How does a binder grip a surface that mixes opposite charges with small nonpolar patches? This site on a Streptomyces metalloprotease poses that problem, with a glutamate-bearing helix beside strands that carry aspartate and arginine.

The target, possibly one domain of the enzyme: MRIEIRRTGGFTGIERRAEVDTSGRPDAGDWHTLTEQAVATAPGTPPAGVPDGFRYQITVEDQGRSRTVYCADPRLTDEQRELITRVLKEGA

The starting binder, a nanobody numbered sequentially along its chain: QVQLQESGGGLVQAGGSLRLSCAASGTDDSMNYMGWYRQAPGKEREFVATISRGGSTAYADSVKGRFTISRDNAKNTVYLQMNSLKPEDTAVYYCAVGPSFLFDRRDGRDYWGQGTQVTVSS

Folding the sequences together gives this model.
Amino acid sequence: MRIEIRRTGGFTGIERRAEVDTSGRPDAGDWHTLTEQAVATAPGTPPAGVPDGFRYQITVEDQGRSRTVYCADPRLTDEQRELITRVLKEGA
Amino acid sequence: QVQLQESGGGLVQAGGSLRLSCAASGTDDSMNYMGWYRQAPGKEREFVATISRGGSTAYADSVKGRFTISRDNAKNTVYLQMNSLKPEDTAVYYCAVGPSFLFDRRDGRDYWGQGTQVTVSS
């Protein structure tokens, strides 16, 4: 499974991007669980967000399928926040 | 040939409970996920819950704490326990089975039930 995060907005407006490939990783199961929950609750269209808040695009590729979902400050679920944080910190 | 048989729908008062069942036959090892979707009149089909073969679950925010998905791998059957039902839960509930939690009606690897009506009266 591949997970890409694109973060836009914030005070500077600078885009940040990272991705993780979970294939063959010992922690792949944890990534699948977190990603499934984070994506399940996110809309397929960009939200309005708030001034100076971050907006996130989450793209997941699994079993030859791709889905893009969106979320934004201040309305992140705990799973969305955790997924975003991990991908931006650990991803390439 | 995959076949899905749903049961357990019906009419219930607000605050009541229902348990949906969906038995799958003809599946193979690639069918790792089972799930429930629902469609109210005039709305698009929406995600309710999924469960993996290993027991990992995900829920829509609108049903968390009220609905519980479970599965019996030996019987290839998925269940949805629906508690504290609200009129907003009124919909046709569809069972699905496929290789990924990214279910898609246009993907021939995903199979969908005929749907069961759940009606919650106020």
């Amino acid at each position: 499974m591949r997970i890409e995060i694109r973060r836009t907005g914030g005070f500077t407006g600078i885009e940040r991007r990272a991705e993780v490939d979970t294939s063959g990783r010992p922690d792949a199961g944890d990534w699948h669980t977190l990603t499934e929950q984070a994506v399940a609750t996110a809309p397929g269209t960009p939200p309005a967000g708030v001034p100076d808040g971050f907006r996130y695009q989450i793209t997941v590729e699994d079993q030859g399928r791709s889905r893009t979902v969106y979320c934004a400050d201040p309305r992140l679920t705990d799973e969305q926040r955790e997924l975003i944080t991990r991908v931006l910190k650990e991803g390439a | 040939q995959v076949q899905l048989q749903e049961s357990g729908g019906g009419l219930v008062q607000a605050g009541g409970s229902l348990r949906l069942s969906c038995a799958a036959s003809g599946t193979d090892d690639s069918m790792n996920y089972m799930g429930w979707y629902r469609q109210a009149p005039g709305k698009e089909r929406e995600f309710v819950a999924t469960i993996s073969r290993g027991g990992s679950t995900a829920y829509a925010d609108s049903v968390k704490g009220r609905f519980t998905i479970s599965r019996d791998n030996a019987k290839n059957t998925v269940y949805l326990q629906m508690n504290s039902l609200k009129p907003e839960d009124t919909a046709v509930y569809y069972c699905a089975v496929g290789p990924s939690f990214l279910f898609d009606r246009r993907d021939g690897r995903d199979y969908w039930g005929q749907g069961t009506q759940v009606t919650v009266s106020s």

The binder's CDR2 loop meets the target helix at Thr33, Glu36 and Gln37, while its CDR3 loop runs along target Arg65 and Arg67. Every structure here is modeled, and every verdict on binding is a prediction drawn from a model rather than a measurement. Each step is compared with the baseline, the best design so far.

## Step 1: Leu102Phe

For binding, is the Leu102Phe variant an upgrade or a downgrade?

Prediction: A large downgrade. Binder Leu102, in CDR3, rests against target Arg65 and Arg67 and makes a backbone hydrogen bond to Arg65. Phenylalanine leaves no reliable pose, perhaps because a rigid ring fits poorly against this strand.

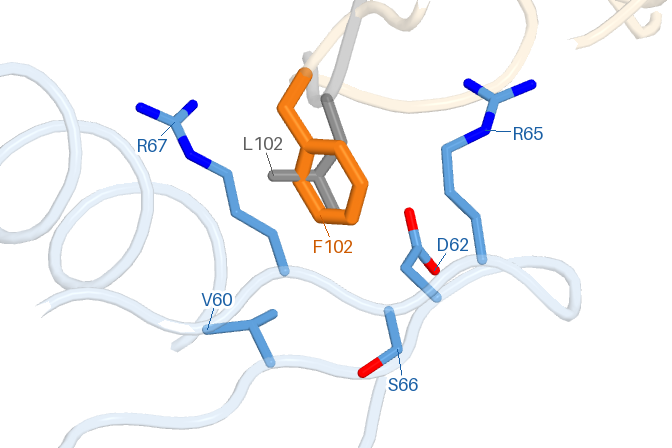
Leu102Phe near target Arg65 and Arg67, with the old side chain gray, the new one orange and target residues blue. Each close-up shows one of several predicted models, with close polar atoms joined by dashes; only those that persist from model to model count as bonds in the text.

## Step 2: Phe101Tyr/Asp110Tyr

What effect does Phe101Tyr/Asp110Tyr have on affinity?

Prediction: Affinity falls sharply. In CDR3, binder Phe101 nestles against target Met1, Thr35 and Glu36, and binder Asp110 forms a salt bridge with target Arg65. The variant cannot be placed confidently; the added ring hydroxyl, the lost charge or both could be responsible.

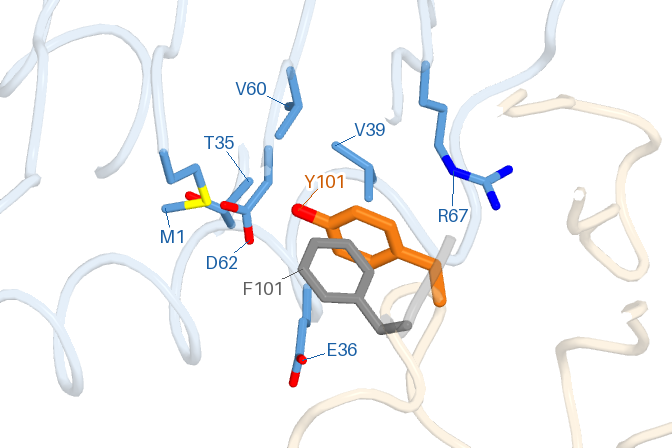
Phe101Tyr among target Met1, Thr35 and Glu36.

## Step 3: Tyr33His

Is Tyr33His enhancing, neutral or detrimental for affinity?

Prediction: Detrimental. Binder Tyr33, in CDR1, only grazes target His32 and Glu36, yet the smaller histidine leaves the pose uncertain. Such light contacts do not explain the loss.

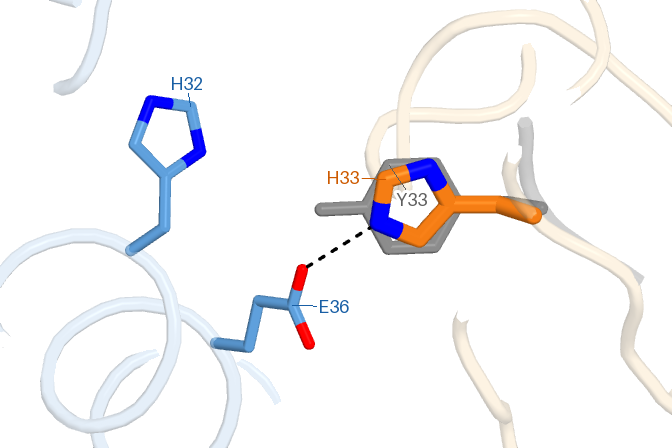
Tyr33His beside target His32 and Glu36.

## Step 4: Thr57Arg/Asp104Arg/Arg105Gly/Arg109Pro

Which binds more tightly, Thr57Arg/Asp104Arg/Arg105Gly/Arg109Pro or the baseline?

Prediction: The baseline, by far. Binder Thr57 and Asp104 brush target Gln37 and Arg65 respectively, while binder Arg105 has no lasting contact. Binder Arg109 donates a hydrogen bond to the backbone of target Gln63, which proline cannot do. That loss, or new positive charge near target Arg65, may be why no clear pose emerges.

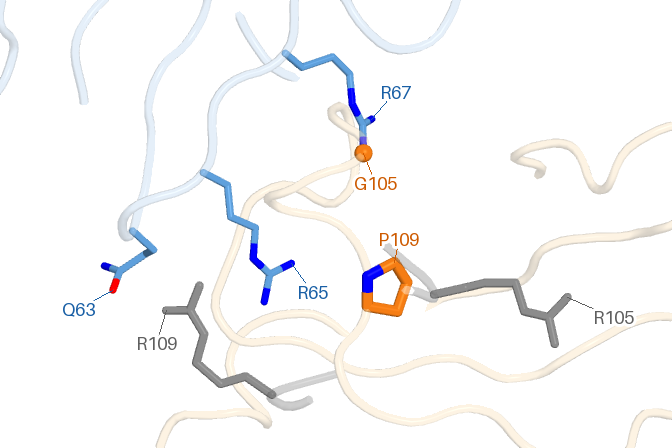
Arg109Pro and Arg105Gly overlaid on the baseline pose, with target Gln63, Arg65 and Arg67.

## Step 5: Phe103Asp/Arg109Thr

How does Phe103Asp/Arg109Thr look for binding?

Prediction: Very poor; binding deteriorates greatly. Binder Phe103 makes a backbone hydrogen bond to target Arg67, so an acid here might seem attractive, but the variant finds no dependable pose. Aspartate may unsettle CDR3, or threonine may be too short to reach target Gln63.

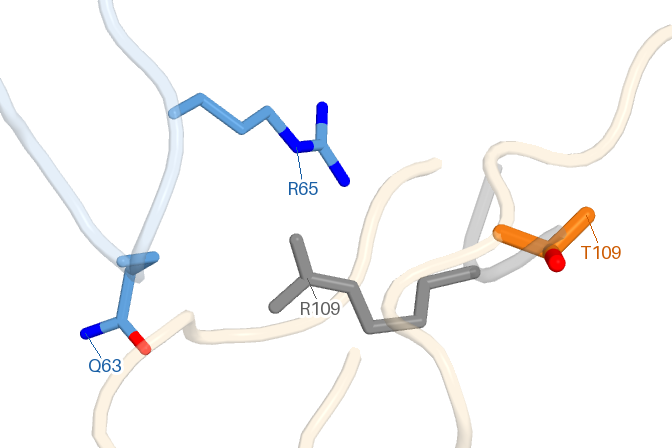
Arg109Thr overlaid on the baseline pose, with target Gln63 and Arg65.

## Step 6: Ser100Val/Phe101Leu/Phe103Trp/Arg109Lys

Is Ser100Val/Phe101Leu/Phe103Trp/Arg109Lys an upgrade or a downgrade for binding?

Prediction: A steep downgrade. Valine lacks the hydroxyl with which binder Ser100 bonds to target Asp62. The other substitutions keep their chemical class but reshape CDR3 residues that touch the target. The pose becomes uncertain, and no single change can be blamed.

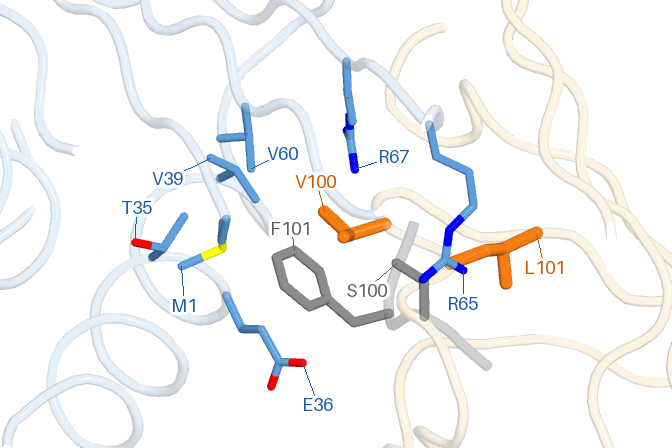
Phe101Leu and Ser100Val near target Met1, Glu36 and Arg65.

## Step 7: Tyr33Phe/Tyr59Trp/Pro99Glu/Phe101Tyr

What does Tyr33Phe/Tyr59Trp/Pro99Glu/Phe101Tyr do to affinity?

Prediction: Affinity decreases greatly. Binder Tyr33, Tyr59 and Pro99 only skim the target, whereas Phe101 is packed against it. No convincing pose remains, possibly because the hydroxyl disturbs that packing or because losing proline loosens CDR3.

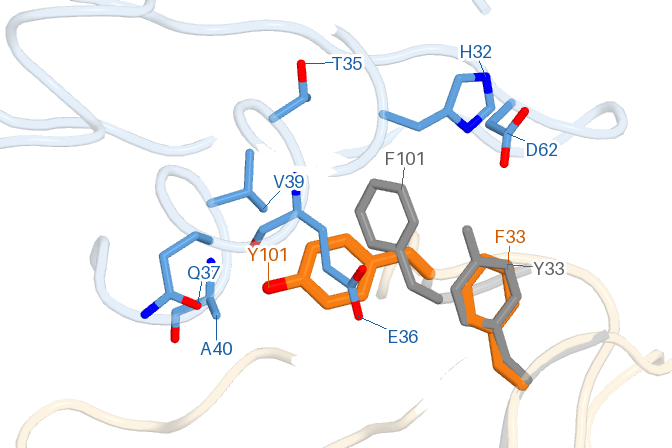
Phe101Tyr and Tyr33Phe overlaid on the baseline pose, with target His32, Thr35 and Glu36.

## Step 8: Tyr59Trp/Arg105Ser

Is the effect of Tyr59Trp/Arg105Ser on affinity enhancing, neutral or detrimental?

Prediction: Enhancing. In CDR2, binder Tyr59 hardly reaches target Thr41, but Trp59 makes a backbone hydrogen bond to target Gln37. Binder position 105 has no steady contact before or after. The larger ring may reseat CDR2, outweighing a lost salt bridge from binder Lys64 to target Glu79, though neither substitution is tested alone. Both enter the baseline.

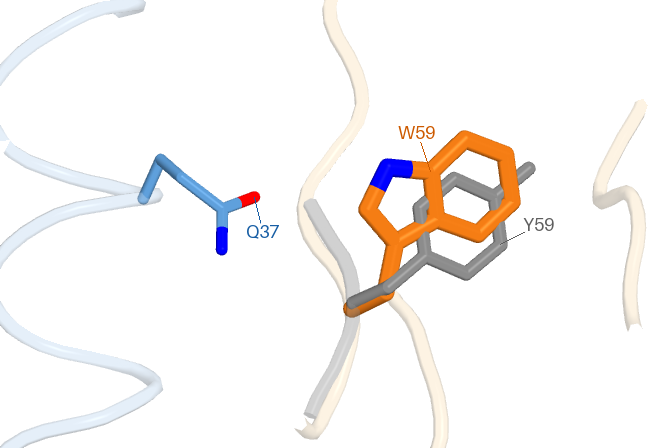
Tyr59Trp beside target Gln37.

## Step 9: Ser56Asp/Ser100Tyr/Phe101Tyr/Asp107Asn

Between Ser56Asp/Ser100Tyr/Phe101Tyr/Asp107Asn and the baseline, which binds more tightly?

Prediction: The baseline, by a wide margin. Binder Ser56 and Ser100 hydrogen-bond to target Thr33 and Asp62 respectively, and binder Asp107 pairs with target Arg65. The variant has no trustworthy pose, plausibly because it crowds snug positions and neutralizes a salt bridge partner.

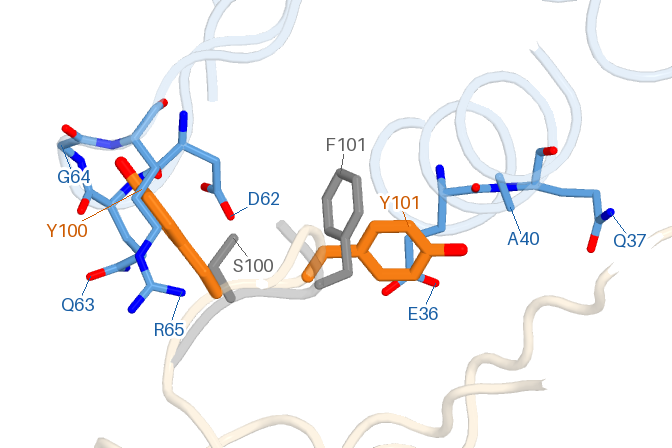
Phe101Tyr and Ser100Tyr overlaid on the baseline pose, with target Glu36, Asp62 and Gln63.

## Step 10: Asp104Pro/Ser105Ile/Arg106Asp/Arg109Pro

How does binding look with Asp104Pro/Ser105Ile/Arg106Asp/Arg109Pro?

Prediction: Much poorer. Binder Asp104 now lies against target Arg65 and makes a backbone hydrogen bond to it, while binder Ser105 and Arg106 have no stable partners. The variant's placement is unresolved. Losing the bond from binder Arg109 to target Gln63 may contribute, as may the constraint of two new prolines.

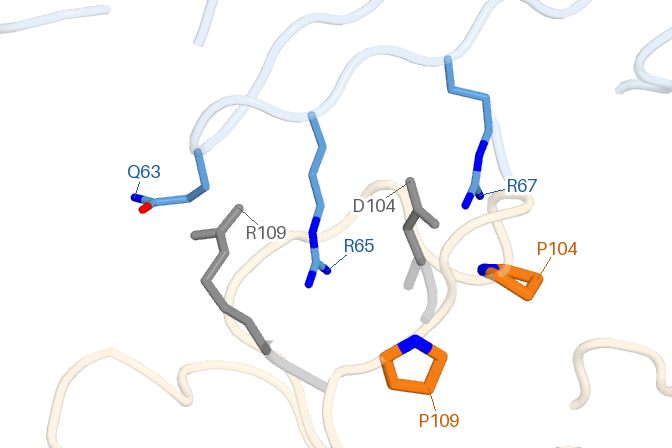
Arg109Pro and Asp104Pro overlaid on the baseline pose, with target Gln63, Arg65 and Arg67.

## Step 11: Thr50Arg/Ala58Leu/Gly98Ser/Phe103Thr

Does Thr50Arg/Ala58Leu/Gly98Ser/Phe103Thr upgrade or downgrade binding?

Prediction: An upgrade. Binder Thr50 has no steady contact in this baseline, whereas the long, positive Arg50 forms a salt bridge with target Glu36. Binder Leu58 covers target Glu36 and Ala40, where alanine meets Glu36 and Gln37. In CDR3, Ser98 adds a hydrogen bond to target Arg65 that glycine lacks.

There are costs: binder positions 103 and 59 lose their backbone bonds in this model, and the binder's framework stops packing against target Ala40 and Thr41. The gains apparently outweigh these, and all four substitutions carry forward with shared credit.

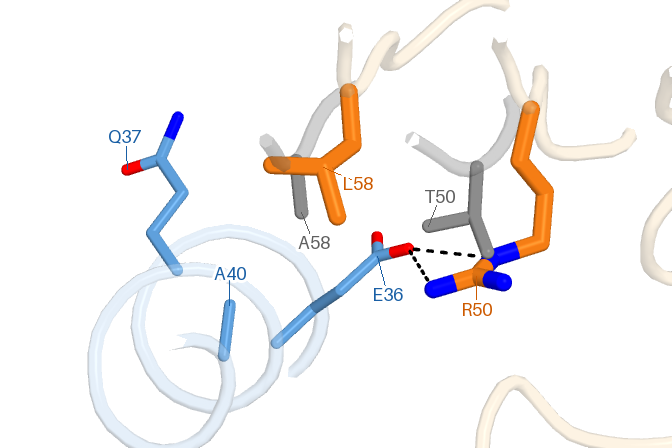
Ala58Leu and Thr50Arg beside target Glu36, Gln37 and Ala40.

## Step 12: Asp104Pro

How does Asp104Pro alone affect affinity?

Prediction: Affinity increases. Proline gives up the aspartate's backbone bond and packing with target Arg65 and only grazes target Arg67, but binder Ser105 now settles against Arg65. Proline may hold CDR3 in a favorable shape, and it joins the baseline. It also appears in step 10, so a losing combination can contain a substitution that helps in another setting.

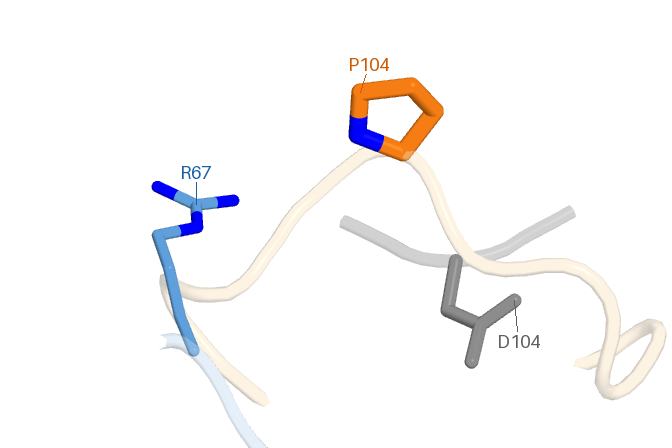
Asp104Pro near target Arg67, with the previous binder overlaid on the new pose.

## Step 13: Asn32Ser

Would you class Asn32Ser as enhancing, neutral or detrimental for affinity?

Prediction: Neutral. Binder Asn32, in CDR1, makes only glancing contact with target Gln63, and serine makes none that lasts, so little seems to be at stake. The baseline keeps asparagine.

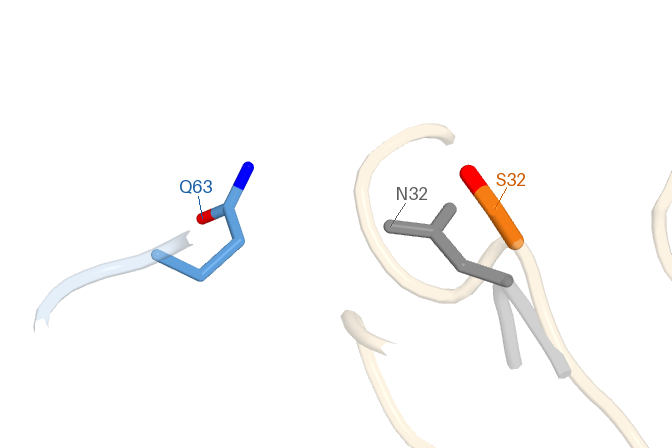
Asn32Ser near target Gln63.

## Step 14: Thr57Ala

Which holds the target more tightly, Thr57Ala or the baseline?

Prediction: Neither; they look equivalent. Binder Thr57, in CDR2, brushes target Gln37, and alanine gives up that touch at no evident cost. The baseline is unchanged.

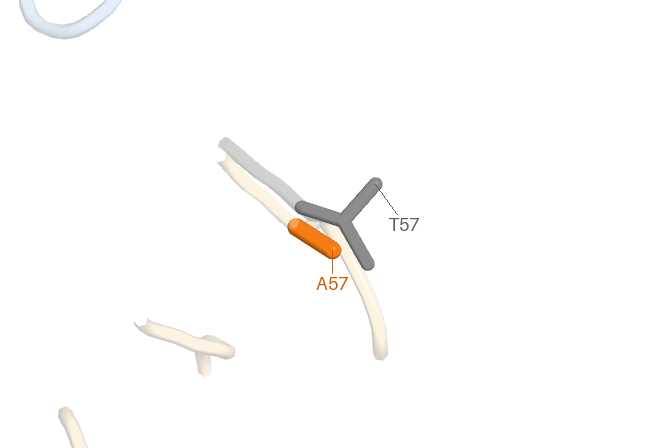
Thr57Ala, with no target residue close enough to draw.

## Step 15: Asp107Lys

What is the outlook for binding with Asp107Lys?

Prediction: Poor; binding deteriorates severely. Binder Asp107 forms a salt bridge with target Arg65, and with lysine no reliable pose survives. The charge reversal probably turns attraction into repulsion.

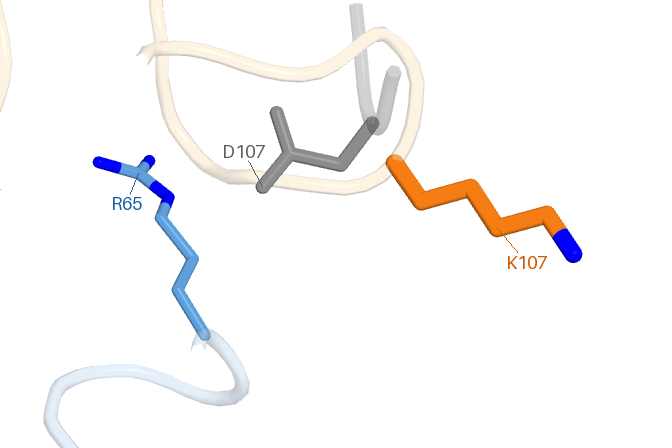
Asp107Lys beside target Arg65.

## Step 16: Phe101Tyr

Is Phe101Tyr alone an upgrade or a downgrade for binding?

Prediction: A large downgrade. The ring still meets target Met1 and Glu36 but leaves Thr35. Binder Leu102 also loses its packing against target Asp62, and binder Thr103 loses a backbone bond to target Arg67 that the current baseline has. The hydroxyl probably suits this partly nonpolar niche poorly and shifts the loop, which may also contribute in steps 2, 7 and 9.

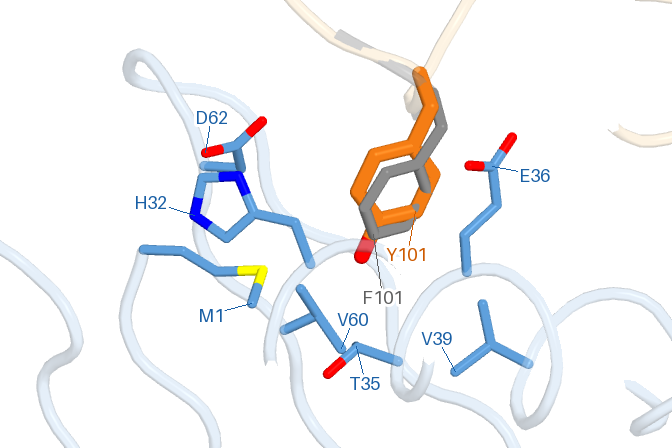
Phe101Tyr among target Met1, Thr35, Glu36, Val39 and Val60.

## The resulting design

The best design is the baseline from step 12, carrying Thr50Arg/Ala58Leu/Tyr59Trp/Gly98Ser/Phe103Thr/Asp104Pro/Arg105Ser. It is predicted to bind far better than the start, with moderate confidence in the modeled interface.

Its sequence: QVQLQESGGGLVQAGGSLRLSCAASGTDDSMNYMGWYRQAPGKEREFVARISRGGSTLWADSVKGRFTISRDNAKNTVYLQMNSLKPEDTAVYYCAVSPSFLTPSRDGRDYWGQGTQVTVSS

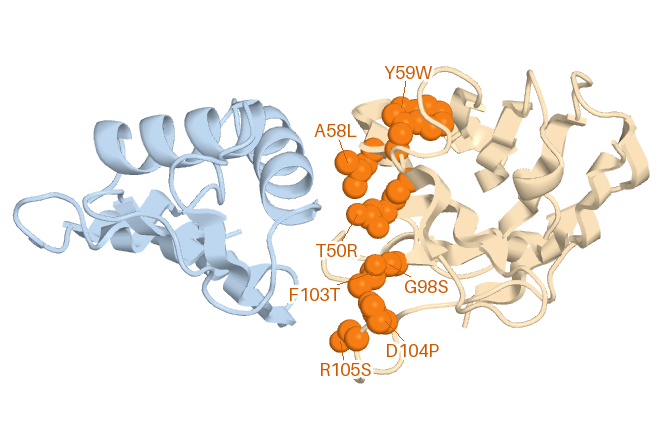
The final complex, with the target pale blue, the binder pale orange and side chains that differ from the start as orange spheres.

## What this target wants

Along the target helix, the predictions favor a binder with Arg50 opposite target Glu36, a nonpolar Leu58 against target Ala40, and a small, polar Ser56 bonding to target Thr33. In CDR3 they favor phenylalanine at 101, leucine at 102 and proline at 104, with backbone bonds from 102 and 103 to the target strand.

Target Arg65 is the polar hub, and the favored binder surrounds it with acids at 107 and 110 and serines at 98 and 105. Binder Ser100 and Arg109 hold target Asp62 and Gln63 and look worth keeping, although neither is changed alone.

The predictions tolerate smaller side chains at binder positions 32 and 57. They argue against histidine at 33 and, more strongly, against a ring hydroxyl at 101, phenylalanine at 102 and positive charge at 107.